Researcher: The binder covers a surface of strands and loops on the SH2 domain of the human tyrosine kinase Fyn. It is an antibody Fv, with each chain numbered sequentially.

The target sequence is: WYFGKLGRKDAERQLLSFGNPRGTFLIRESETTKGAYSLSIRDWDDMKGDHVKHYKIRKLDNGGYYITTRAQFETLQQLVQHYSERAAGLCCRLVVPC

The starting binder is: VH: EVQLVESGAEVKKPGSSVKVSCMASGGNFRSSSTSWVRQAPGQGLEWMGGIFGYDLSANYAQKFQGRVTITADASTSTVYMELSSLRSEDTAVYYCARSDIPSEDEGPGDILSVWGQGTTVTVSS VL: QSALTQPASLSGSPGQSITISCSGSSSDIGRFDLVSWYQQHPGKAPKLIIYDVSKRPSGVSDRLSGSKSGTTASLTISGLQAEDEADYYCSSAASGGRFVFGGGTKLTVL

Predicted structure:
């Protein structure tokens, strides 16, 4: 699920490819914040149809990761596992890596 | 673009309850979160709680735990805030707010870029 | 009693720069980079002017800038104008999913 320096628009194109279900996701470097990551998730709704949501994954000074202050993780793998089990304020659960 | 329209002003007696509504036009309810923030006359902003559209889970500020209930009706894109056991100090303007920041910068739902017009609730005997 | 401390009032002359401070505990503001600032004119809803410590929403003047060091965030307004006269609130997402506001600062442009 880690795509490195993939840009936001390229992430949207890959996630919106035919055959990717709702909850298909990837993690990439943030374009807007150095040292941060972005979680990109394919979603769907009646109003927008298929679209992609992007969430900033931030770093703590002590080396952890978080999207919200309700949960922090030592590794990106732990973050992915947590949000695969529950949406917890995201647009949907992480279902399948892109 | 997202717009938030709140229900009209209310005058309530102490000990009663009030339920304020916040209807969204635009955006997607399931992928959004909504916060309630109040402001007493001459006072600052105070976060009361919020609700996530995907799973309808709510969280509340400790001060309001037990008195506030935040609910939603996804079919009408409407969020409700109910405050019970009203006191005169609950007299305030009650705002709903949510994020409408570019997708990459979407975060925990505490970036309040879109605000309702505010609902004045007056508690008097 | 606000979780974040701001000066109650500040004033400046047109053309000056001023800085509004916002301080709190490590768990309220220091640990996370999730500070926002809101401007509120009398009788109006608050308006987001800074998020993520230093980012400006579209349509917000580049005269407004934000920063954070340790447990203190700062909003700087350069080239003060009459329209900057308003109340200013800092906010932070805090540990445990809490969200907190500062007490607010009344800015007067003389």
């Amino acid at each position: 699920w880690y795509f490195g320096k993939l840009g936001r628009k390229d992430a949207e194109r890959q996630l919106l490819s035919f055959g990717n279900p709702r909850g298909t996701f990837l993690i990439r470097e943030s374009e807007t914040t150095k040292g941060a990551y972005s979680l990109s998730i394919r979603d769907w709704d009646d109003m927008k149809g298929d679209h992609v949501k992007h969430y900033k994954i931030r770093k703590l000074d002590n080396g952890g990761y978080y999207i919200t202050t309700r949960a922090q993780f030592e590794t990106l793998q732990q973050l992915v596992q947590h949000y695969s089990e529950r949406a917890a304020g995201l647009c949907c659960r992480l279902v399948v890596p892109c | 673009e997202v717009q938030l329209v709140e229900s009209g002003a209310e005058v309530k007696k102490p000990g009663s309850s009030v339920k304020v509504s916040c209807m969204a036009s635009g955006g997607n309810f399931r992928s959004s979160s909504t916060s309630w923030v109040r402001q007493a006359p001459g006072q600052g902003l105070e976060w009361m709680g919020g609700i996530f559209g995907y799973d309808l889970s709510a969280n509340y500020a400790q001060k309001f735990q037990g008195r506030v209930t935040i609910t939603a009706d996804a079919s009408t894109s409407t969020v409700y805030m109910e405050l019970s056991s009203l006191r005169s100090e609950d007299t305030a303007v009650y705002y709903c707010a949510r994020s409408d920041i570019p997708s990459e910068d979407e975060g925990p739902g505490d970036i309040l870029s879109v605000w309702g017009q505010g609902t004045t609730v007056t508690v008097s005997s | 009693q606000s979780a974040l401390t701001q000066p109650a009032s500040l004033s400046g002359s047109p053309g000056q720069s001023i800085t509004i401070s916002c301080s709190g505990s490590s768990s309220d503001i220091g640990r996370f980079d999730l500070v926002s600032w809101y401007q509120q004119h009398p009788g109006k809803a608050p308006k987001l002017i800074i998020y993520d410590v230093s980012k400006r929403p579209s349509g917000v003047s580049d005269r407004l800038s934000g920063s954070k060091s340790g447990t203190t965030a700062s909003l700087t307004i350069s080239g003060l104008q009459a329209e900057d006269e308003a109340d200013y609130y800092c906010s932070s997402a805090a540990s445990g999913g809490r969200f907190v506001f500062g007490g607010g600062t009344k800015l007067t442009v003389l």

Modeller: Every structure and outcome here is computed, and nothing is measured. The starting design is our template until a candidate surpasses it.

Researcher: Light-chain Ala93, in CDR-L3, grazes target Thr69. What does Ala93Glu do?

Modeller: Predicted binding is about the same. Glutamate hydrogen-bonds to Thr69 and packs against it, but heavy-chain Phe52 loses target Gly89, possibly offsetting that.

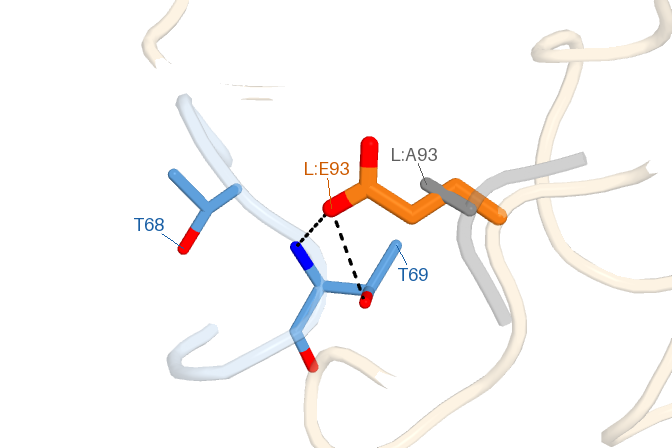
Light-chain Ala93Glu near target Thr68 and Thr69, with the old side chain gray, the new one orange and target residues blue. The close-ups each come from a single predicted structure, whose polar contacts are dashed; a bond that most other predictions lack is treated as absent in the text.

Researcher: Heavy-chain Phe52, in CDR-H2, rests against target Arg70 and Gly89. What about Phe52Leu?

Modeller: It makes little predicted difference. Leucine keeps only Arg70, so the ring's reach to Gly89 seems dispensable.

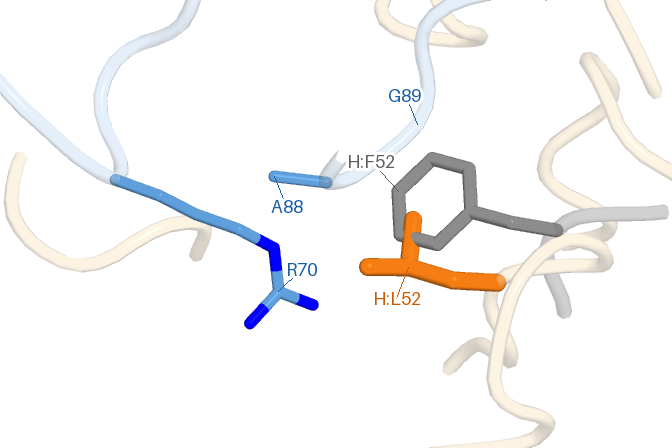
Heavy-chain Phe52Leu with target Arg70, Ala88 and Gly89.

Researcher: The next candidate pairs heavy-chain Tyr54Trp with light-chain Lys55Thr. The tyrosine lies against target Ala87, Cys91 and Cys92, and the lysine is near target Lys56.

Modeller: The pair is predicted to leave binding much as it is. Tryptophan settles on target Ala88 and Gly89, while threonine makes no lasting contact. Removing a like charge might help, but heavy-chain Asp105 also loses its salt bridge to Lys56.

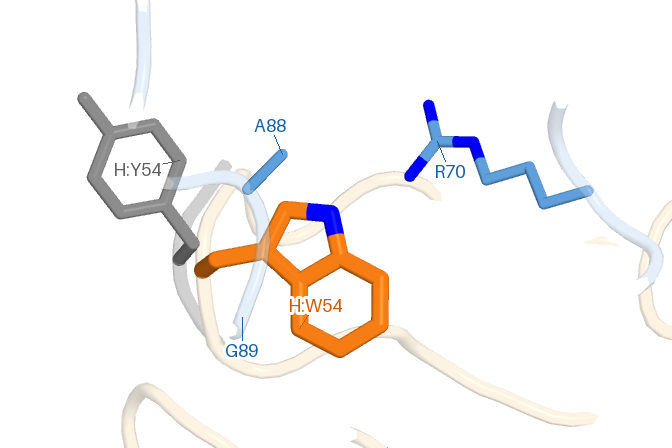
Heavy-chain Tyr54Trp with target Arg70, Ala88 and Gly89, the old binder laid onto the new pose.

Researcher: And heavy-chain Tyr54His with Glu104Pro? Glu104, in CDR-H3, forms a salt bridge with target Arg28.

Modeller: That candidate is a poorer predicted binder. Histidine packs against target Cys91 and hydrogen-bonds to its backbone. Proline contacts target Arg8, and heavy-chain Asp105 switches from target Lys56 to Arg28. The smaller ring or a stiffened loop could be responsible.

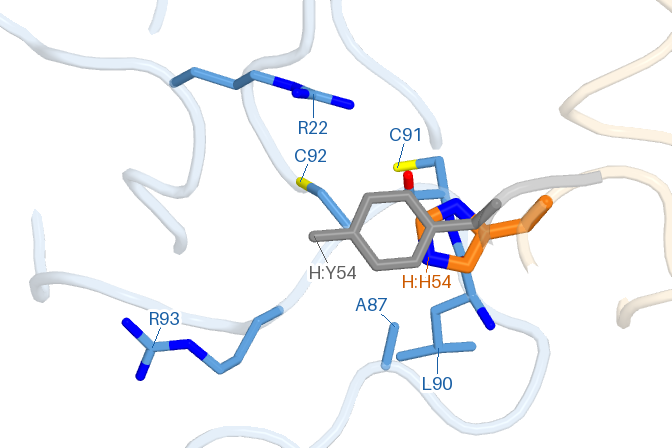
Heavy-chain Tyr54His with target Ala87, Leu90, Cys91 and Cys92.

Researcher: Light-chain Phe32, in CDR-L1, nestles against target Leu60, Tyr66, Thr69 and Gln72, while light-chain Arg98 brushes Thr69. What follows from Phe32Ile with Arg98Thr?

Modeller: A large predicted loss. Neither replacement holds a steady contact, and light-chain Gly97 loses its backbone hydrogen bond to Thr69. Removing the broadly packed ring is the likelier cause, though the edits are not separated.

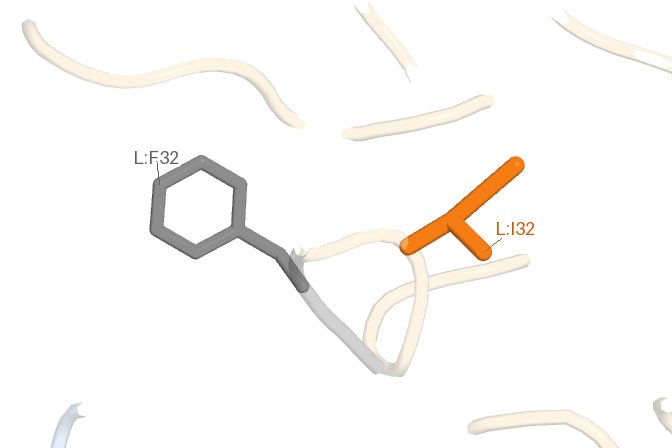
Light-chain Phe32Ile, with the old binder laid onto the new pose.

Researcher: What about heavy-chain Tyr54Trp alone, replacing the tyrosine beside target Ala87, Cys91 and Cys92?

Modeller: Predicted binding stays roughly level. The pose shifts, putting tryptophan against target Arg70, Ala88 and Gly89. Heavy-chain Asp55 and Ser57 gain polar contacts with Arg70 while CDR-H3 gives up others, apparently an even trade. This also suggests that light-chain Lys55Thr contributes little to the earlier pair.

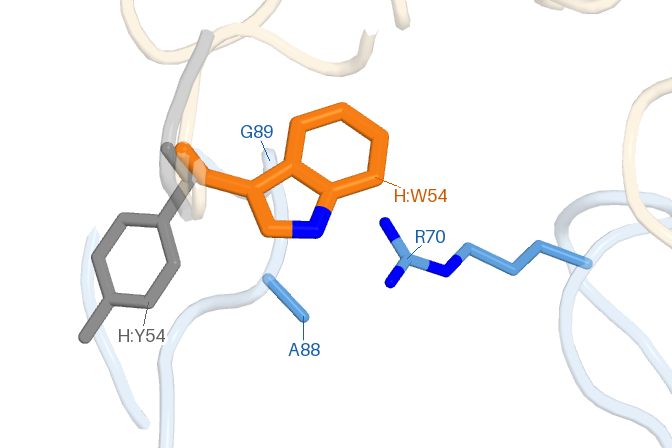
Heavy-chain Tyr54Trp with target Arg70, Ala88 and Gly89, the old binder laid onto the new pose.

Researcher: Light-chain Arg31 skims target Leu60 and Gln72. How does Arg31Lys fare?

Modeller: There is no appreciable predicted change. Lysine packs against Leu60 and hydrogen-bonds to Gln72, but it keeps the same charge, and these contacts seem to add little.

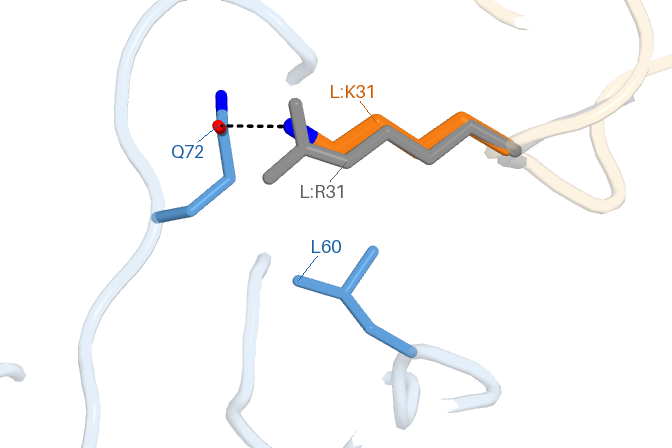
Light-chain Arg31Lys with target Leu60 and Gln72.

Researcher: And light-chain Leu34Val, where leucine leans on target Arg58 and Tyr66?

Modeller: It is a comparable predicted binder. Valine retains Tyr66 but loses Arg58, so a shorter hydrophobic side chain appears sufficient.

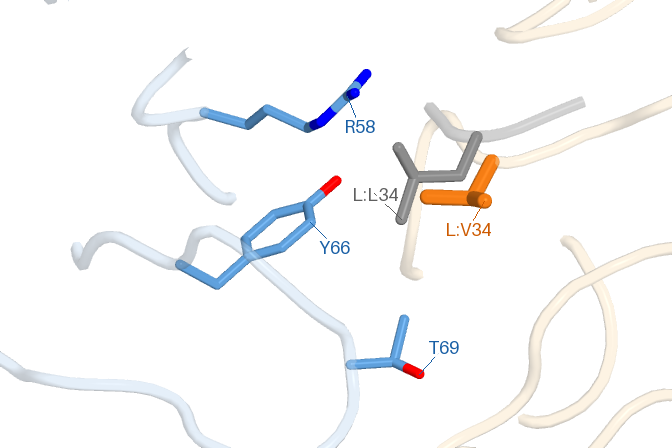
Light-chain Leu34Val with target Arg58, Tyr66 and Thr69.

Researcher: Suppose heavy-chain Tyr54Ile comes with light-chain Arg31Ile, replacing the ring by target Ala87, Cys91 and Cys92 and the arginine skimming target Leu60 and Gln72.

Modeller: Together they are predicted to impair binding. The heavy-chain isoleucine meets target Gly89 and Cys91, while the light-chain one only grazes Leu60. A preference for a large aromatic at heavy-chain position 54 would fit tryptophan, histidine and isoleucine alike, but both losses involve a second edit.

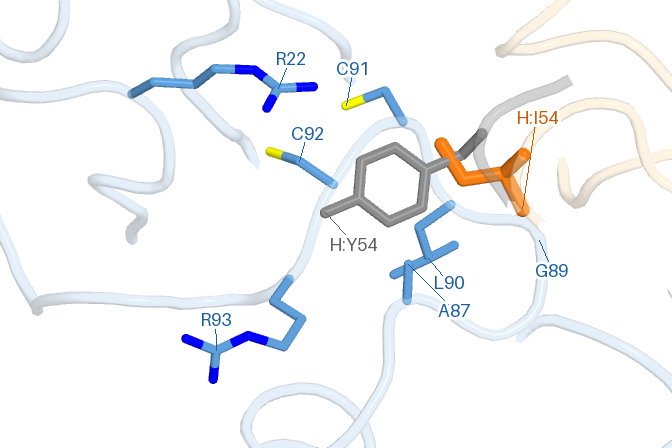
Heavy-chain Tyr54Ile with target Ala87, Gly89, Cys91 and Cys92.

Researcher: Light-chain Gly97 hydrogen-bonds to target Thr69 through its backbone. What does Gly97Thr do?

Modeller: It is predicted to destabilize the complex. Threonine packs against target Arg70, but the Thr69 bond disappears. A branched side chain may disfavor the backbone shape that glycine allows.

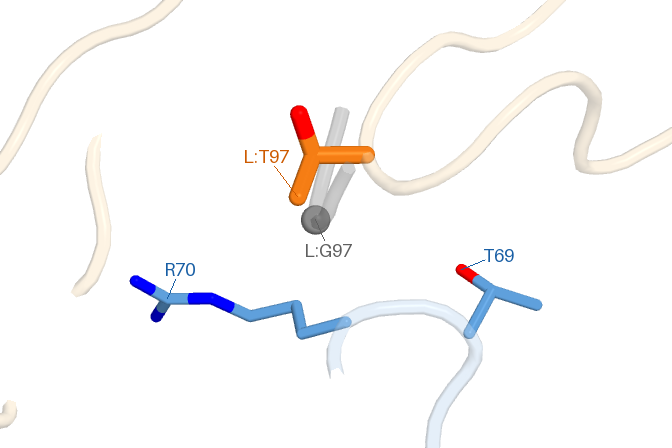
Light-chain Gly97Thr with target Thr69 and Arg70.

Researcher: What if heavy-chain Glu104Leu replaces the acid paired with target Arg28?

Modeller: Binding is predicted to hold about steady. Leucine only brushes target Arg8, but heavy-chain Asp105 picks up target Ser38 and His54, and heavy-chain Glu106 forms a backbone bond with target Lys56. The loop seems to compensate, so the lost salt bridge alone probably does not explain the proline candidate.

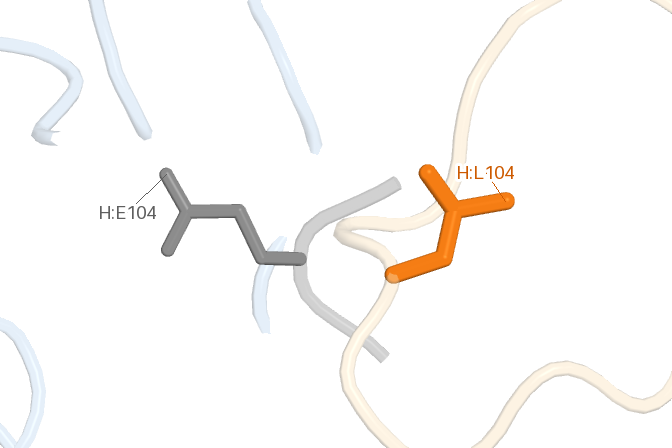
Heavy-chain Glu104Leu, with the old binder laid onto the new pose.

Researcher: Light-chain Asp33 makes a backbone hydrogen bond with target Tyr66. What about Asp33Glu?

Modeller: This is a better predicted binder and becomes the template. Glutamate only lightly touches target Arg58 and Tyr66, which does not explain the result. The benefit may be indirect, since heavy-chain Ile101 now packs against target Tyr55, Thr68 and Gly89. Heavy-chain Pro108 leaves Thr68, and the salt bridge from heavy-chain Asp105 to target Lys56 goes too, so that bridge looks expendable.

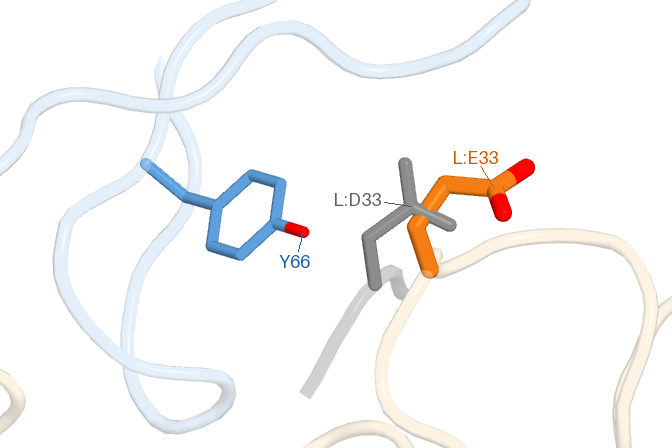
Light-chain Asp33Glu with target Tyr66.

Researcher: In this template, heavy-chain Arg30 grazes target Gly89, and heavy-chain Ser103 grazes target His54 and Tyr55. How do Arg30Ala and Ser103Asp fare together?

Modeller: They are predicted to boost binding, and both enter the template. Alanine still makes only a glancing contact, whereas aspartate forms a salt bridge with target Lys53. Heavy-chain Asp110 also replaces Ile101 as a partner of target Thr68. The charge pairing is a plausible cause, but this candidate cannot divide the credit.

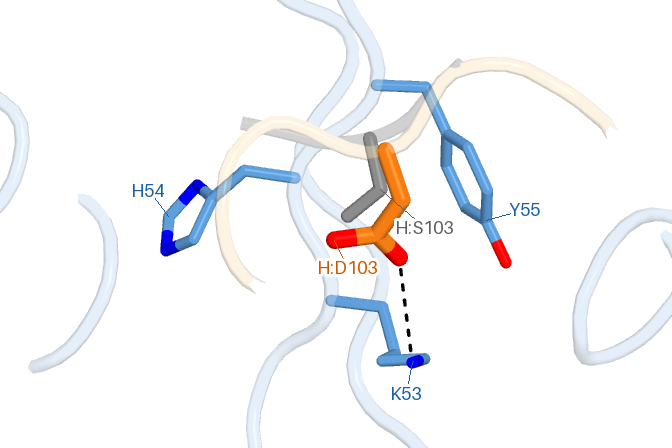
Heavy-chain Ser103Asp with target Lys53, His54 and Tyr55.

Researcher: Heavy-chain Pro108 now has no lasting target contact. What happens with Pro108Lys?

Modeller: It brings a predicted gain and joins the template. Lysine hydrogen-bonds to target Arg58 through its backbone. Heavy-chain Pro102 gains a backbone bond with target Lys56, and heavy-chain Ile101 adds target Ile67 and Thr68. Removing proline's constraint may let CDR-H3 settle better, with no clear role for the new charge.

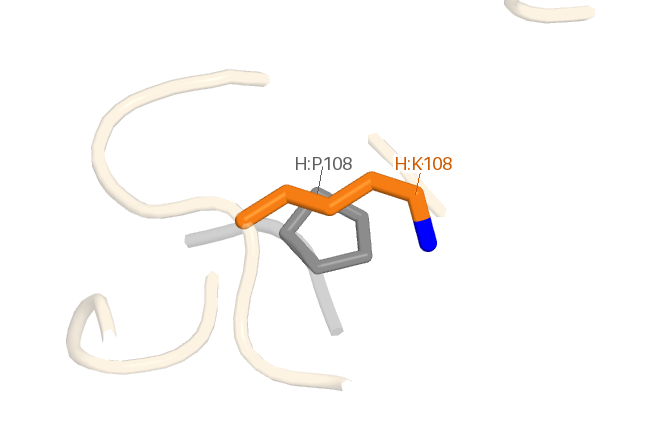
Heavy-chain Pro108Lys in close-up.

Researcher: Consider heavy-chain Ile101Asp with light-chain Gly96Tyr. Ile101 sits against target Tyr55, Ile67, Thr68, Gly89 and Leu90, and Gly96 shares a backbone hydrogen bond with target Thr69.

Modeller: The combination is predicted to diminish binding. Tyrosine preserves the backbone bond, while aspartate trades the packing for a salt bridge with target Lys53. Heavy-chain Pro102 loses its bond to target Lys56, and heavy-chain Glu104 loses target Arg28. A charge probably suits this largely nonpolar patch poorly, though the tyrosine may contribute.

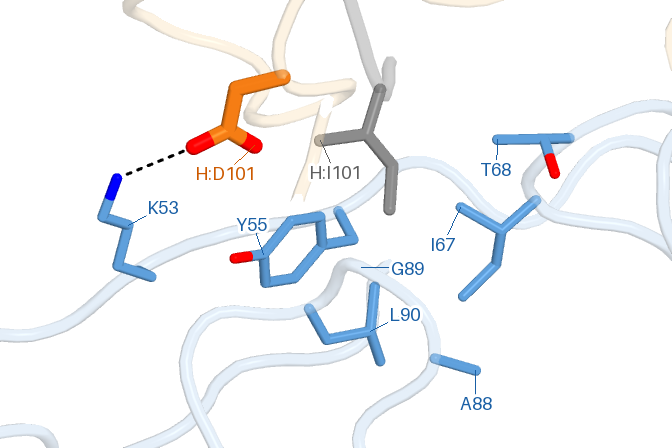
Heavy-chain Ile101Asp with target Lys53, Tyr55, Ile67, Thr68 and Leu90.

Researcher: Heavy-chain Asp103 pairs with target Lys53 and rests on target Tyr55. What does Asp103Asn do?

Modeller: The result is a predicted loss. Asparagine is similar in size and keeps the Tyr55 packing, but cannot form the salt bridge. That suggests the negative charge itself matters here.

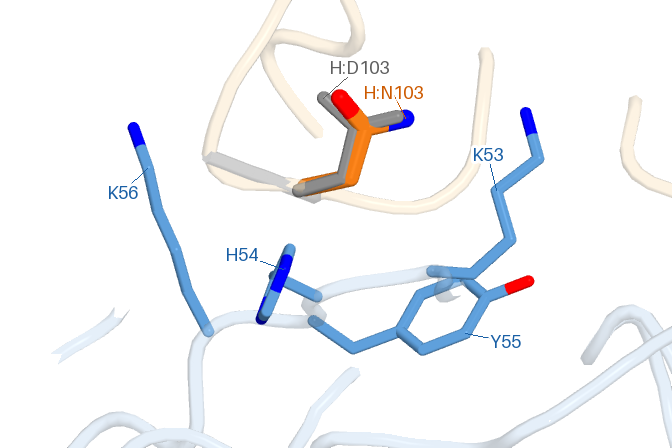
Heavy-chain Asp103Asn with target Lys53, His54, Tyr55 and Lys56.

Researcher: Which design comes out best overall?

Modeller: The template carrying light-chain Asp33Glu and heavy-chain Arg30Ala, Ser103Asp and Pro108Lys. It is a far better predicted binder than the start, with a confidently modelled interface.

Its sequence is: VH: EVQLVESGAEVKKPGSSVKVSCMASGGNFASSSTSWVRQAPGQGLEWMGGIFGYDLSANYAQKFQGRVTITADASTSTVYMELSSLRSEDTAVYYCARSDIPDEDEGKGDILSVWGQGTTVTVSS VL: QSALTQPASLSGSPGQSITISCSGSSSDIGRFELVSWYQQHPGKAPKLIIYDVSKRPSGVSDRLSGSKSGTTASLTISGLQAEDEADYYCSSAASGGRFVFGGGTKLTVL

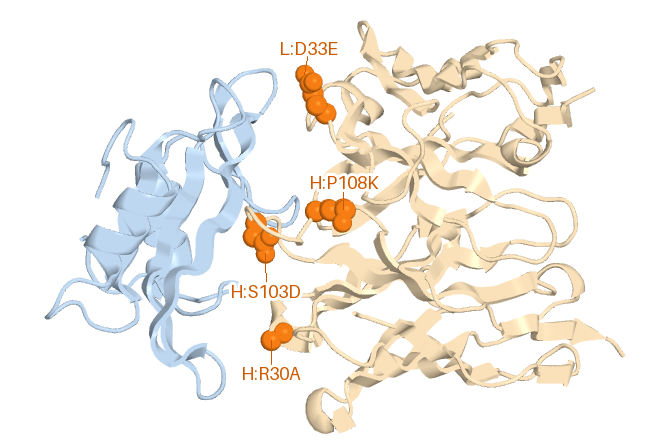
The final complex, with the target pale blue, the binder pale orange and side chains that differ from the start as orange spheres.

Researcher: What does this target want from a binder?

Modeller: In the heavy chain, the predictions favor an acid at position 103 facing target Lys53, and a hydrophobic residue like Ile101 against target Tyr55, Ile67 and Leu90. Lysine is preferred to proline at 108, perhaps for backbone freedom. Position 54 accepts tyrosine or tryptophan, and 52 accepts leucine. Glu104 reaches target Arg8 and Arg28 in the final design, although leucine is tolerated there in the starting one.

In the light chain, they favor glutamate at 33, glycine at 97 for its backbone bond to target Thr69, and probably an aromatic at 32 against target Leu60 and Tyr66. They argue against neutralizing heavy-chain Asp103 or putting threonine at light-chain 97. Less certainly, because those edits come in pairs, they argue against removing the light-chain Phe32 ring, shrinking heavy-chain Tyr54, putting proline at heavy-chain 104, or trading the packing of heavy-chain Ile101 for a charge.